Researcher: The target is an acylphosphatase from Helcococcus: MSFWDLFKNKKAEEIPVFADSPLKAYECIFEGRVQGVGFRYTVFDYANKLNLQGWVKNLDNGNVEAVIQGPDEKVDHLIKMMDQYSFAKIEKLNKKEIAINEEFEGFEIR

The starting design is a 79-residue minibinder: NLAENYTPREREDPREYLEILREMREGVRALAAEGKKRELYEAVDRAAEAIIALLESGEAKAAELYPAIDHLFGVLMRQ

A model of the two together, with the target as the first chain:
């Protein structure tokens, strides 16, 4: 399995058919080996493929913070995909539901 | 309270990052050999080599190099 297969995860590019689910928003704090491994760019790519809104950024403490907004089942799928991303190692995830931000239009890296 | 769950990460095992960077080098070398975007992939290879050298020498901690490593991933993601 080449680096490109691991990085792009071509088999995960197929998006499952999701049932309609409630719109939710979450603040997620990812702890572990999550910086210096392309984590933010991979979250951005998956979020766009799932049509999710929000943003992701590196924190000075080495953690990654994300706000992820969209149908609840799609948010859960994004997090599952990031748990399977082979270059990162999520040791702890704090996920907290937050208020919907109606001003989000897409997903961005900050 | 997310602040209470926060712990600064001061120590990363450089061997894990060396492994990732070596895998990146193998990948871009294979792509360069196919002839696709050769100059780009060769530049990524040389950048990864430089980062590996800094990690192996101990001149830099992995945390100091995260922006550079993430930049390489960002370049590759856009391909």
């Amino acid at each position: 399995m080449s680096f490109w297969d691991l990085f792009k995860n071509k088999k995960a590019e197929e998006i499952p058919v999701f049932a309609d689910s409630p719109l939710k928003a979450y603040e997620c704090i990812f702890e572990g080996r999550v910086q210096g491994v392309g984590f933010r760019y991979t979250v951005f790519d998956y979020a766009n493929k799932l049509n999710l809104q929000g943003w992701v950024k590196n924190l000075d403490n080495g953690n990654v913070e994300a706000v992820i907004q969209g149908p609840d089942e799609k948010v859960d799928h994004l997090i599952k995909m990031m748990d399977q991303y082979s270059f990162a190692k999520i040791e702890k995830l704090n996920k907290k539901e937050i208020a919907i931000n109606e001003e989000f239009e897409g997903f961005e890296i900050r | 309270n997310l602040a209470e769950n926060y712990t600064p990460r001061e120590r990363e095992d450089p061997r894990e990052y060396l492994e990732i960077l070596r895998e990146m080098r193998e990948g871009v070398r294979a792509l360069a050999a196919e002839g696709k975007k050769r100059e780009l992939y060769e530049a990524v290879d040389r950048a990864a080599e430089a980062i590996i050298a800094l990690l192996e020498s101990g001149e830099a901690k992995a945390a100091e190099l995260y922006p550079a490593i993430d930049h390489l991933f960002g370049v590759l993601m856009r391909q």

How does it sit?

Modeller: Binder helices 1 and 3 meet the target's Q35–G38 loop, with D70 hydrogen-bonding to the backbone of target G36, V37 and G38. Binder Y17 and Y66 flank that loop, I20 and F73 reach target F87, and E16 pairs with target R33. All structures and binding changes here are computed, not measured.

Researcher: Consider L2Y with Y66R. Does the pair raise, lower or preserve binding?

Modeller: Lowers it sharply, in the prediction. Binder L2 has no lasting contact, while Y66 rests against target Q35 and G36. The variant has no reliable placement. Arginine may replace that flat ring poorly, but either mutation could be responsible.

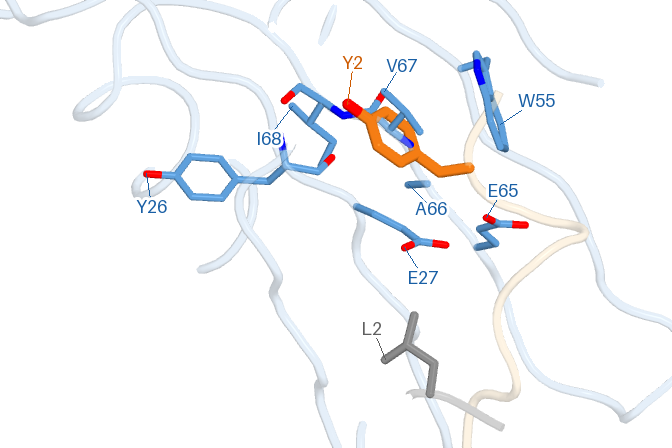
L2Y overlaid on the earlier pose near target Y26, E27 and W55, with the old side chain gray, the new orange and target residues blue. Throughout, dashed lines are the polar contacts of just the one model drawn; the text counts only contacts that most of the models share.

Researcher: Is Y6F with E16Q harmful or helpful?

Modeller: Very harmful, by prediction. Binder Y6 touches target N61, and E16 forms a salt bridge with target R33. Removing the hydroxyl and the charge together leaves the binding mode uncertain, and their effects cannot be separated.

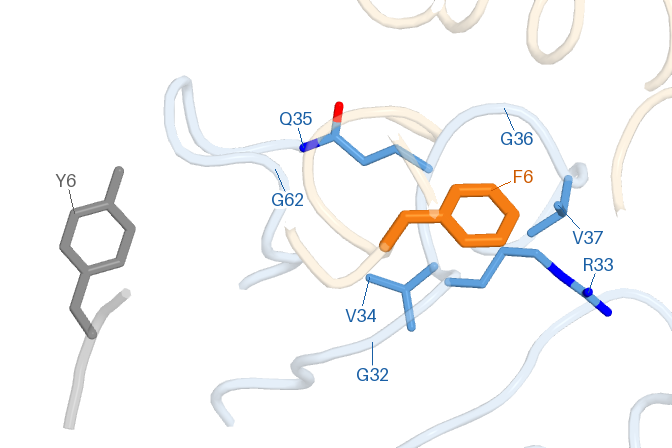
Y6F overlaid on the earlier pose near target G32, R33 and G62.

Researcher: Verdict on L2H with N5H?

Modeller: Strongly detrimental to predicted binding. Neither loop residue holds the target steadily, yet with histidines there the binder cannot be placed reliably. The contacts don't explain it.

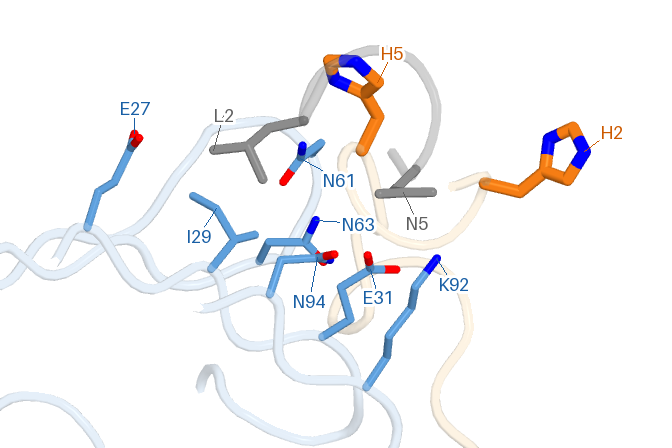
L2H and N5H overlaid on the earlier pose near target E27, N61 and K92.

Researcher: I'm thinking about G27F. Worth it?

Modeller: Not in this design; binding is predicted to fall steeply. Binder G27, in helix 1, only grazes target F3. A ring adds considerable bulk, which this arrangement may not accommodate, and no dependable pose emerges.

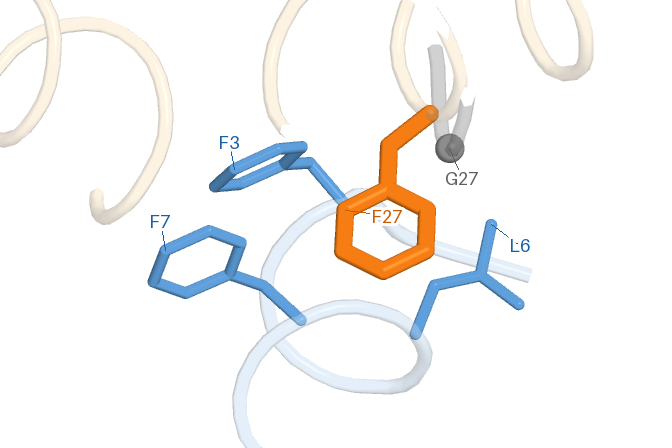
G27F with target F3, L6 and F7.

Researcher: What does F73L do to binding?

Modeller: Lowers it greatly, the model says. Binder F73, in helix 3, nestles among target F3, V37, G38 and F87. With leucine the placement becomes uncertain, perhaps because a smaller side chain cannot span that hydrophobic patch.

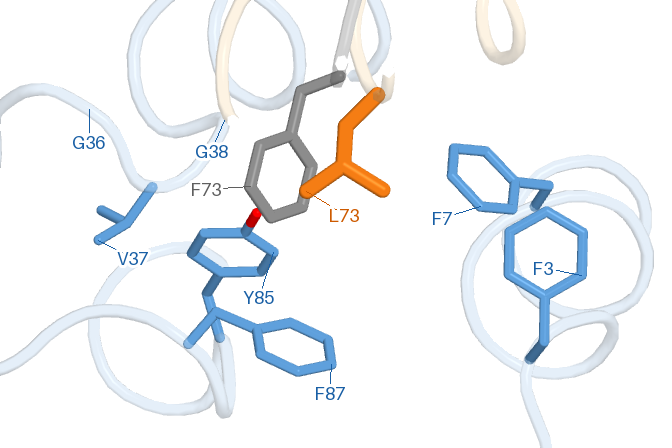
F73L with target F3, V37, G38 and F87.

Researcher: Does E34R hurt or help?

Modeller: It helps predicted binding and enters the working design. Binder E34, in helix 1, has no regular contact, and arginine just brushes target M1. Elsewhere, binder D70 gains a salt bridge with target R40, so the benefit may be indirect.

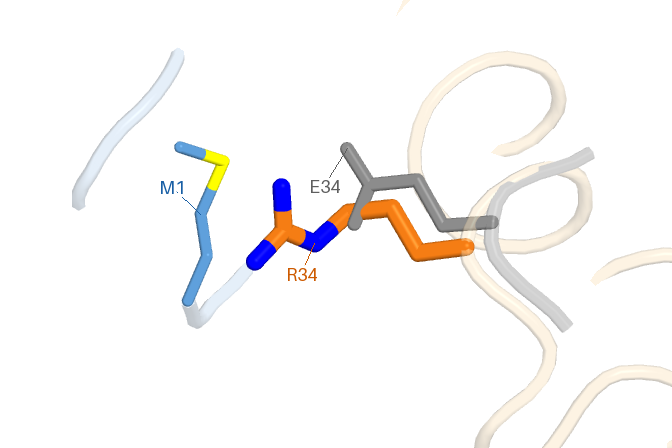
E34R with target M1.

Researcher: Your verdict on G27F with H71D?

Modeller: Predicted to be beneficial, and both are kept. Neither old residue engages the target steadily. Now binder F27 lies against target F3, W4 and F7, plausibly a good aromatic match, and D71 hydrogen-bonds to target Y41. Binder I20 and E23 also reach target F3. G27F alone fares badly in the starting design, so its value seems to depend on context: D71, R34 or both.

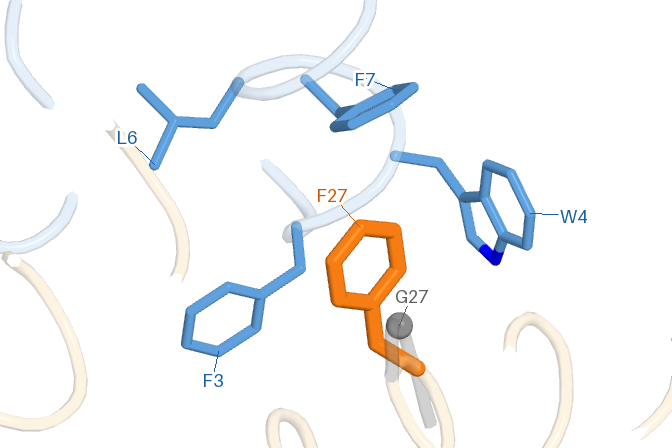
G27F with target F3, W4, L6 and F7.

Researcher: Is D70T worth making?

Modeller: Probably not; a large loss of binding is expected. Binder D70 bonds to the target's G36–G38 backbone and pairs with target R40. Shorter, uncharged threonine presumably cannot reproduce that network, and the model finds no convincing pose.

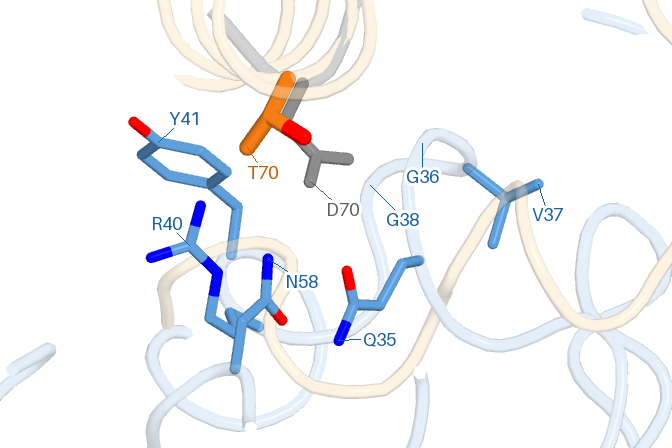
D70T overlaid on the earlier pose near target G36, V37, G38 and R40.

Researcher: Consider I20Y. Is binding raised, lowered or preserved?

Modeller: Much lowered, as modelled. Binder I20, in helix 1, fits against target F3 and F87. The variant has no trustworthy placement; tyrosine may be too large or too polar there.

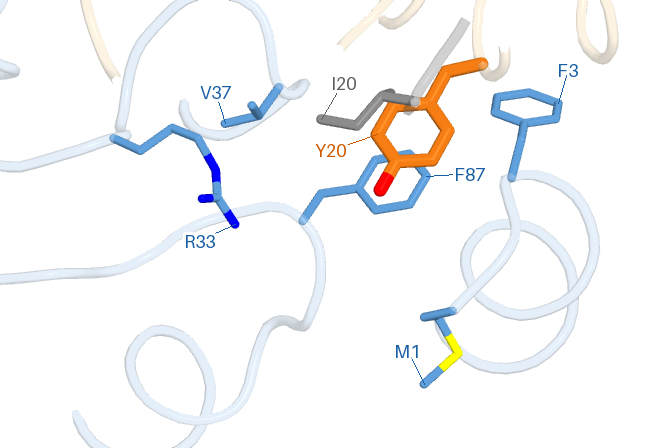
I20Y with target F3, V37 and F87.

Researcher: Is F73I with M77L harmful or helpful?

Modeller: The prediction is very harmful. Binder F73 fills its hydrophobic patch, while M77 touches target L6, Y41, T42 and Y85. With both replaced, the pose is unresolved. That echoes F73L, though M77L could contribute.

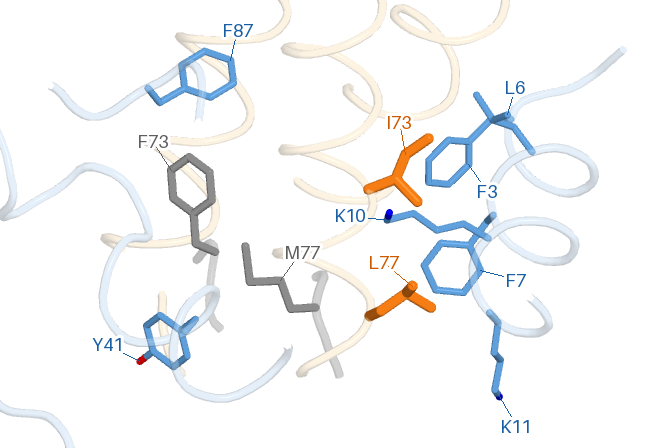
F73I and M77L with target F3, L6, Y41 and F87.

Researcher: Verdict on E16F?

Modeller: Severely detrimental, computationally. Binder E16, in helix 1, pairs with target R33, and phenylalanine yields no reliable arrangement. The charge is gone, but the ring's bulk could also be the trouble.

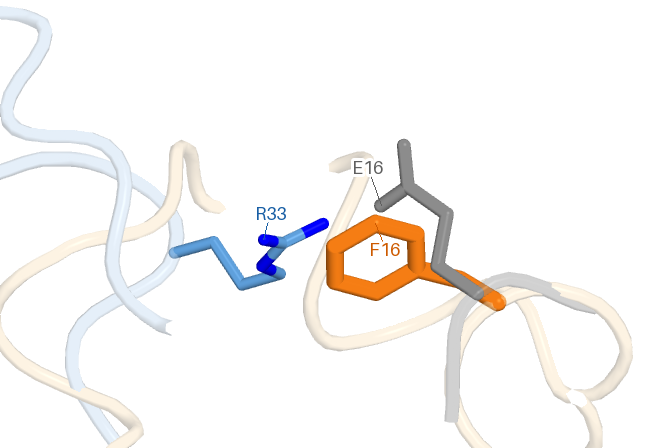
E16F overlaid on the earlier pose near target R33.

Researcher: I'm thinking about F27G with Y66W. Worth it?

Modeller: Probably not; predicted binding drops a long way. Binder position 27 loses target F3, W4 and F7, and position 66 loses target Q35 and G36. The binder shifts, also giving up D70's salt bridge and the contacts of I20 and E23 with target F3. Two aromatic contact sites go together, so neither mutation takes sole blame.

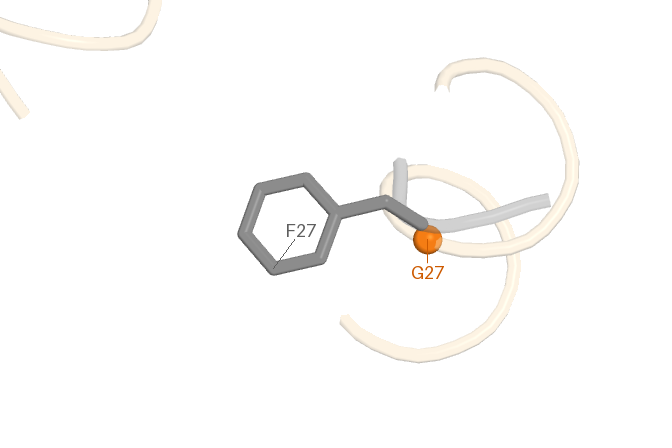
F27G, with the old binder overlaid on the new pose and no target residue near enough to draw.

Researcher: Do E23R and D70E together raise, lower or preserve binding?

Modeller: Lower it heavily, in the model. Binder E23 touches target F3, and D70 grips the target loop. The variant cannot be placed with confidence. Glutamate keeps the charge but may be too long for those backbone bonds; the charge reversal at 23 could matter too.

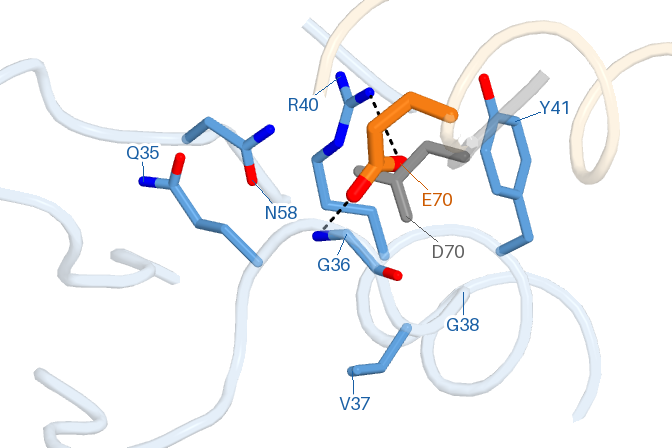
D70E with target G36, V37, G38 and R40.

Researcher: Does R11E with Y17F help or harm?

Modeller: It does great harm to predicted binding. Binder R11 has no persistent contact. Y17 lies along target R33, G36 and V37 and hydrogen-bonds to the backbone of target Q35. The pose becomes doubtful, but with a charge reversed as well, the missing hydroxyl is only one suspect.

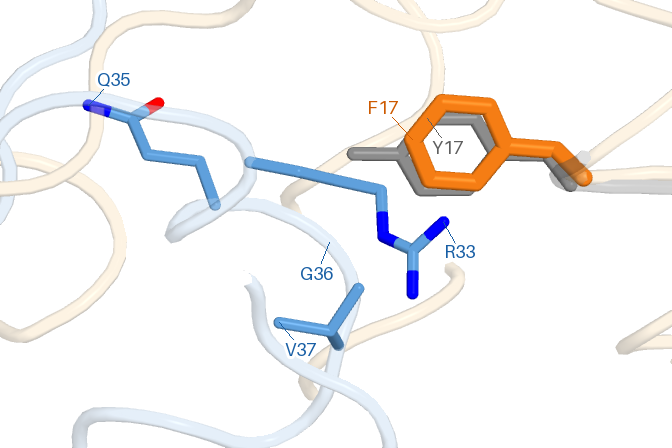
Y17F overlaid on the earlier pose near target R33, Q35, G36 and V37.

Researcher: And the verdict on Y66Q?

Modeller: Highly detrimental, by prediction. Binder Y66, in helix 3, covers target Q35 and G36, and glutamine gives no settled pose. Glycine leaves backbone exposed, which may suit tyrosine's flat face. The paired arginine and tryptophan variants are consistent with a preference for tyrosine.

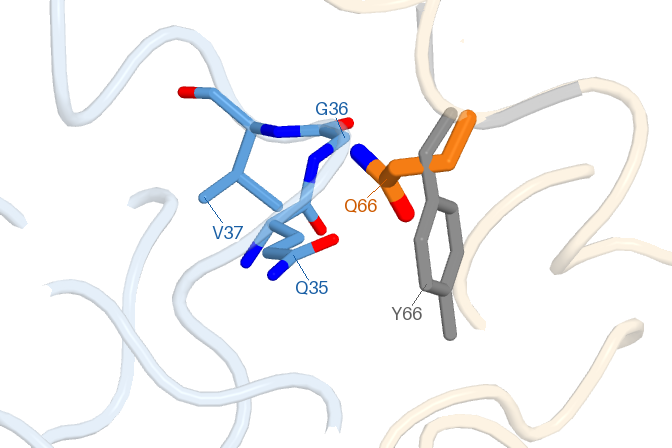
Y66Q overlaid on the earlier pose near target Q35, G36 and V37.

Researcher: Would Y17V be worth it?

Modeller: Probably not; binding is expected to fall sharply. Valine has neither the ring that meets target R33, G36 and V37 nor the hydroxyl for target Q35, and the placement turns unreliable. It is probably too small to cover that surface.

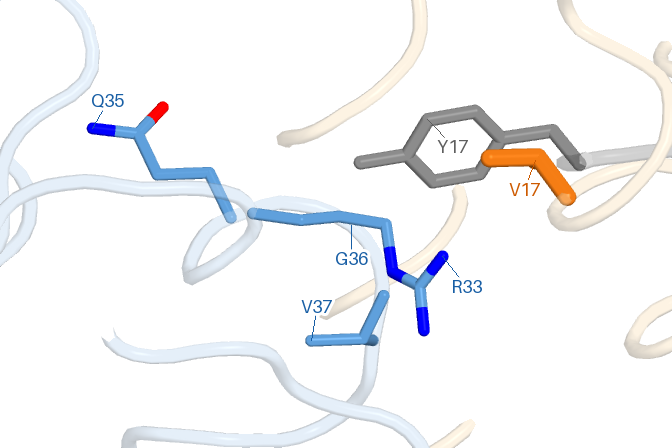
Y17V with target R33, Q35, G36 and V37.

Researcher: Consider E16P. Which way does binding go?

Modeller: Up, in the prediction, and it joins the working design. Proline trades the salt bridge for simple contact with target R33, and the binder shifts. Binder I20 gains target V37 and F73 gains target Y41, while I20 and E23 leave target F3 and Y17 loses its bond to target Q35. So neither that bond nor the salt bridge looks essential. Proline is compact and often suits a helix's first turn, which may explain why it fares better than phenylalanine.

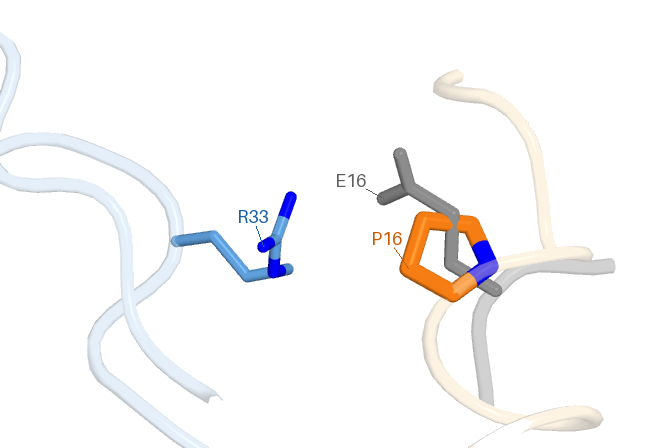
E16P with target R33.

Researcher: Is Q79D harmful or helpful?

Modeller: Harmful, according to the model. The binder's terminal Q79 leans on target F7; aspartate lets go, perhaps because a short, charged side chain suits an aromatic surface poorly. Binder F73 also loses target Y41. D70 picks up a salt bridge with target R40, apparently not enough to compensate.

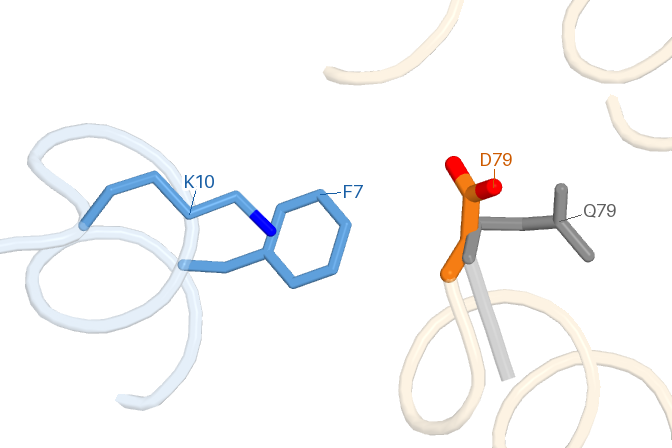
Q79D with target F7 and K10.

Researcher: Verdict on P14Q?

Modeller: Markedly detrimental to predicted binding. Neither residue has a stable target contact, yet the binder moves. The contacts offer no explanation, though proline may help shape the start of helix 1.

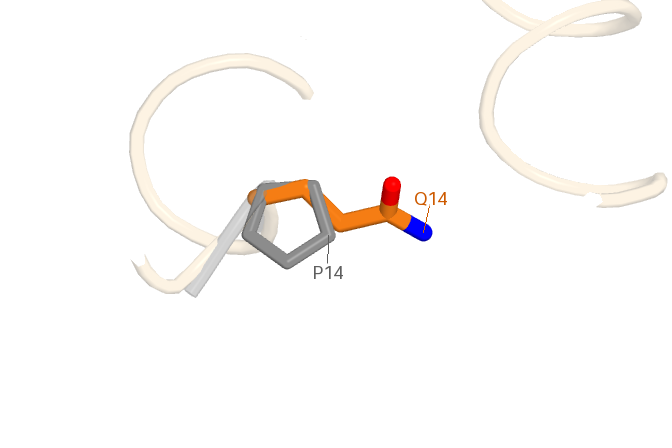
P14Q, with no target residue near enough to draw.

Researcher: Which design is best overall?

Modeller: The one carrying E16P, G27F, E34R and H71D, with a confidently modelled interface and far better predicted binding than the start: NLAENYTPREREDPRPYLEILREMREFVRALAARGKKRELYEAVDRAAEAIIALLESGEAKAAELYPAIDDLFGVLMRQ

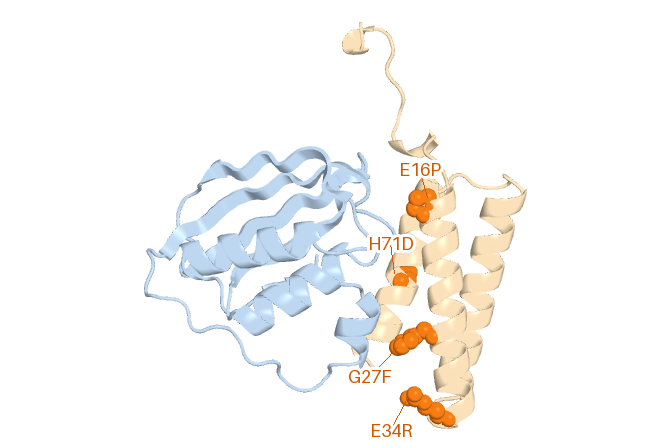
The final complex, with the target pale blue, the binder pale orange and side chains differing from the start as orange spheres.

Researcher: What does this target want from a binder?

Modeller: The predictions favor aspartate at binder position 70, bonding to the target's G36–G38 backbone, with tyrosines at 17 and 66 against that loop. They favor phenylalanine at 73 and isoleucine at 20 beside target V37 and F87, and compact proline at 16 against target R33. Along the target's N-terminal helix, they favor phenylalanine at binder 27, seen to work only alongside R34 and D71, and glutamine over aspartate at 79.

They disfavor shrinking the binder's aromatics at 17, 66 or 73, putting a ring at 16 or 20, and replacing D70 or P14. Salt bridges alone are a poor guide, and even residues without steady target contact can change predicted binding greatly.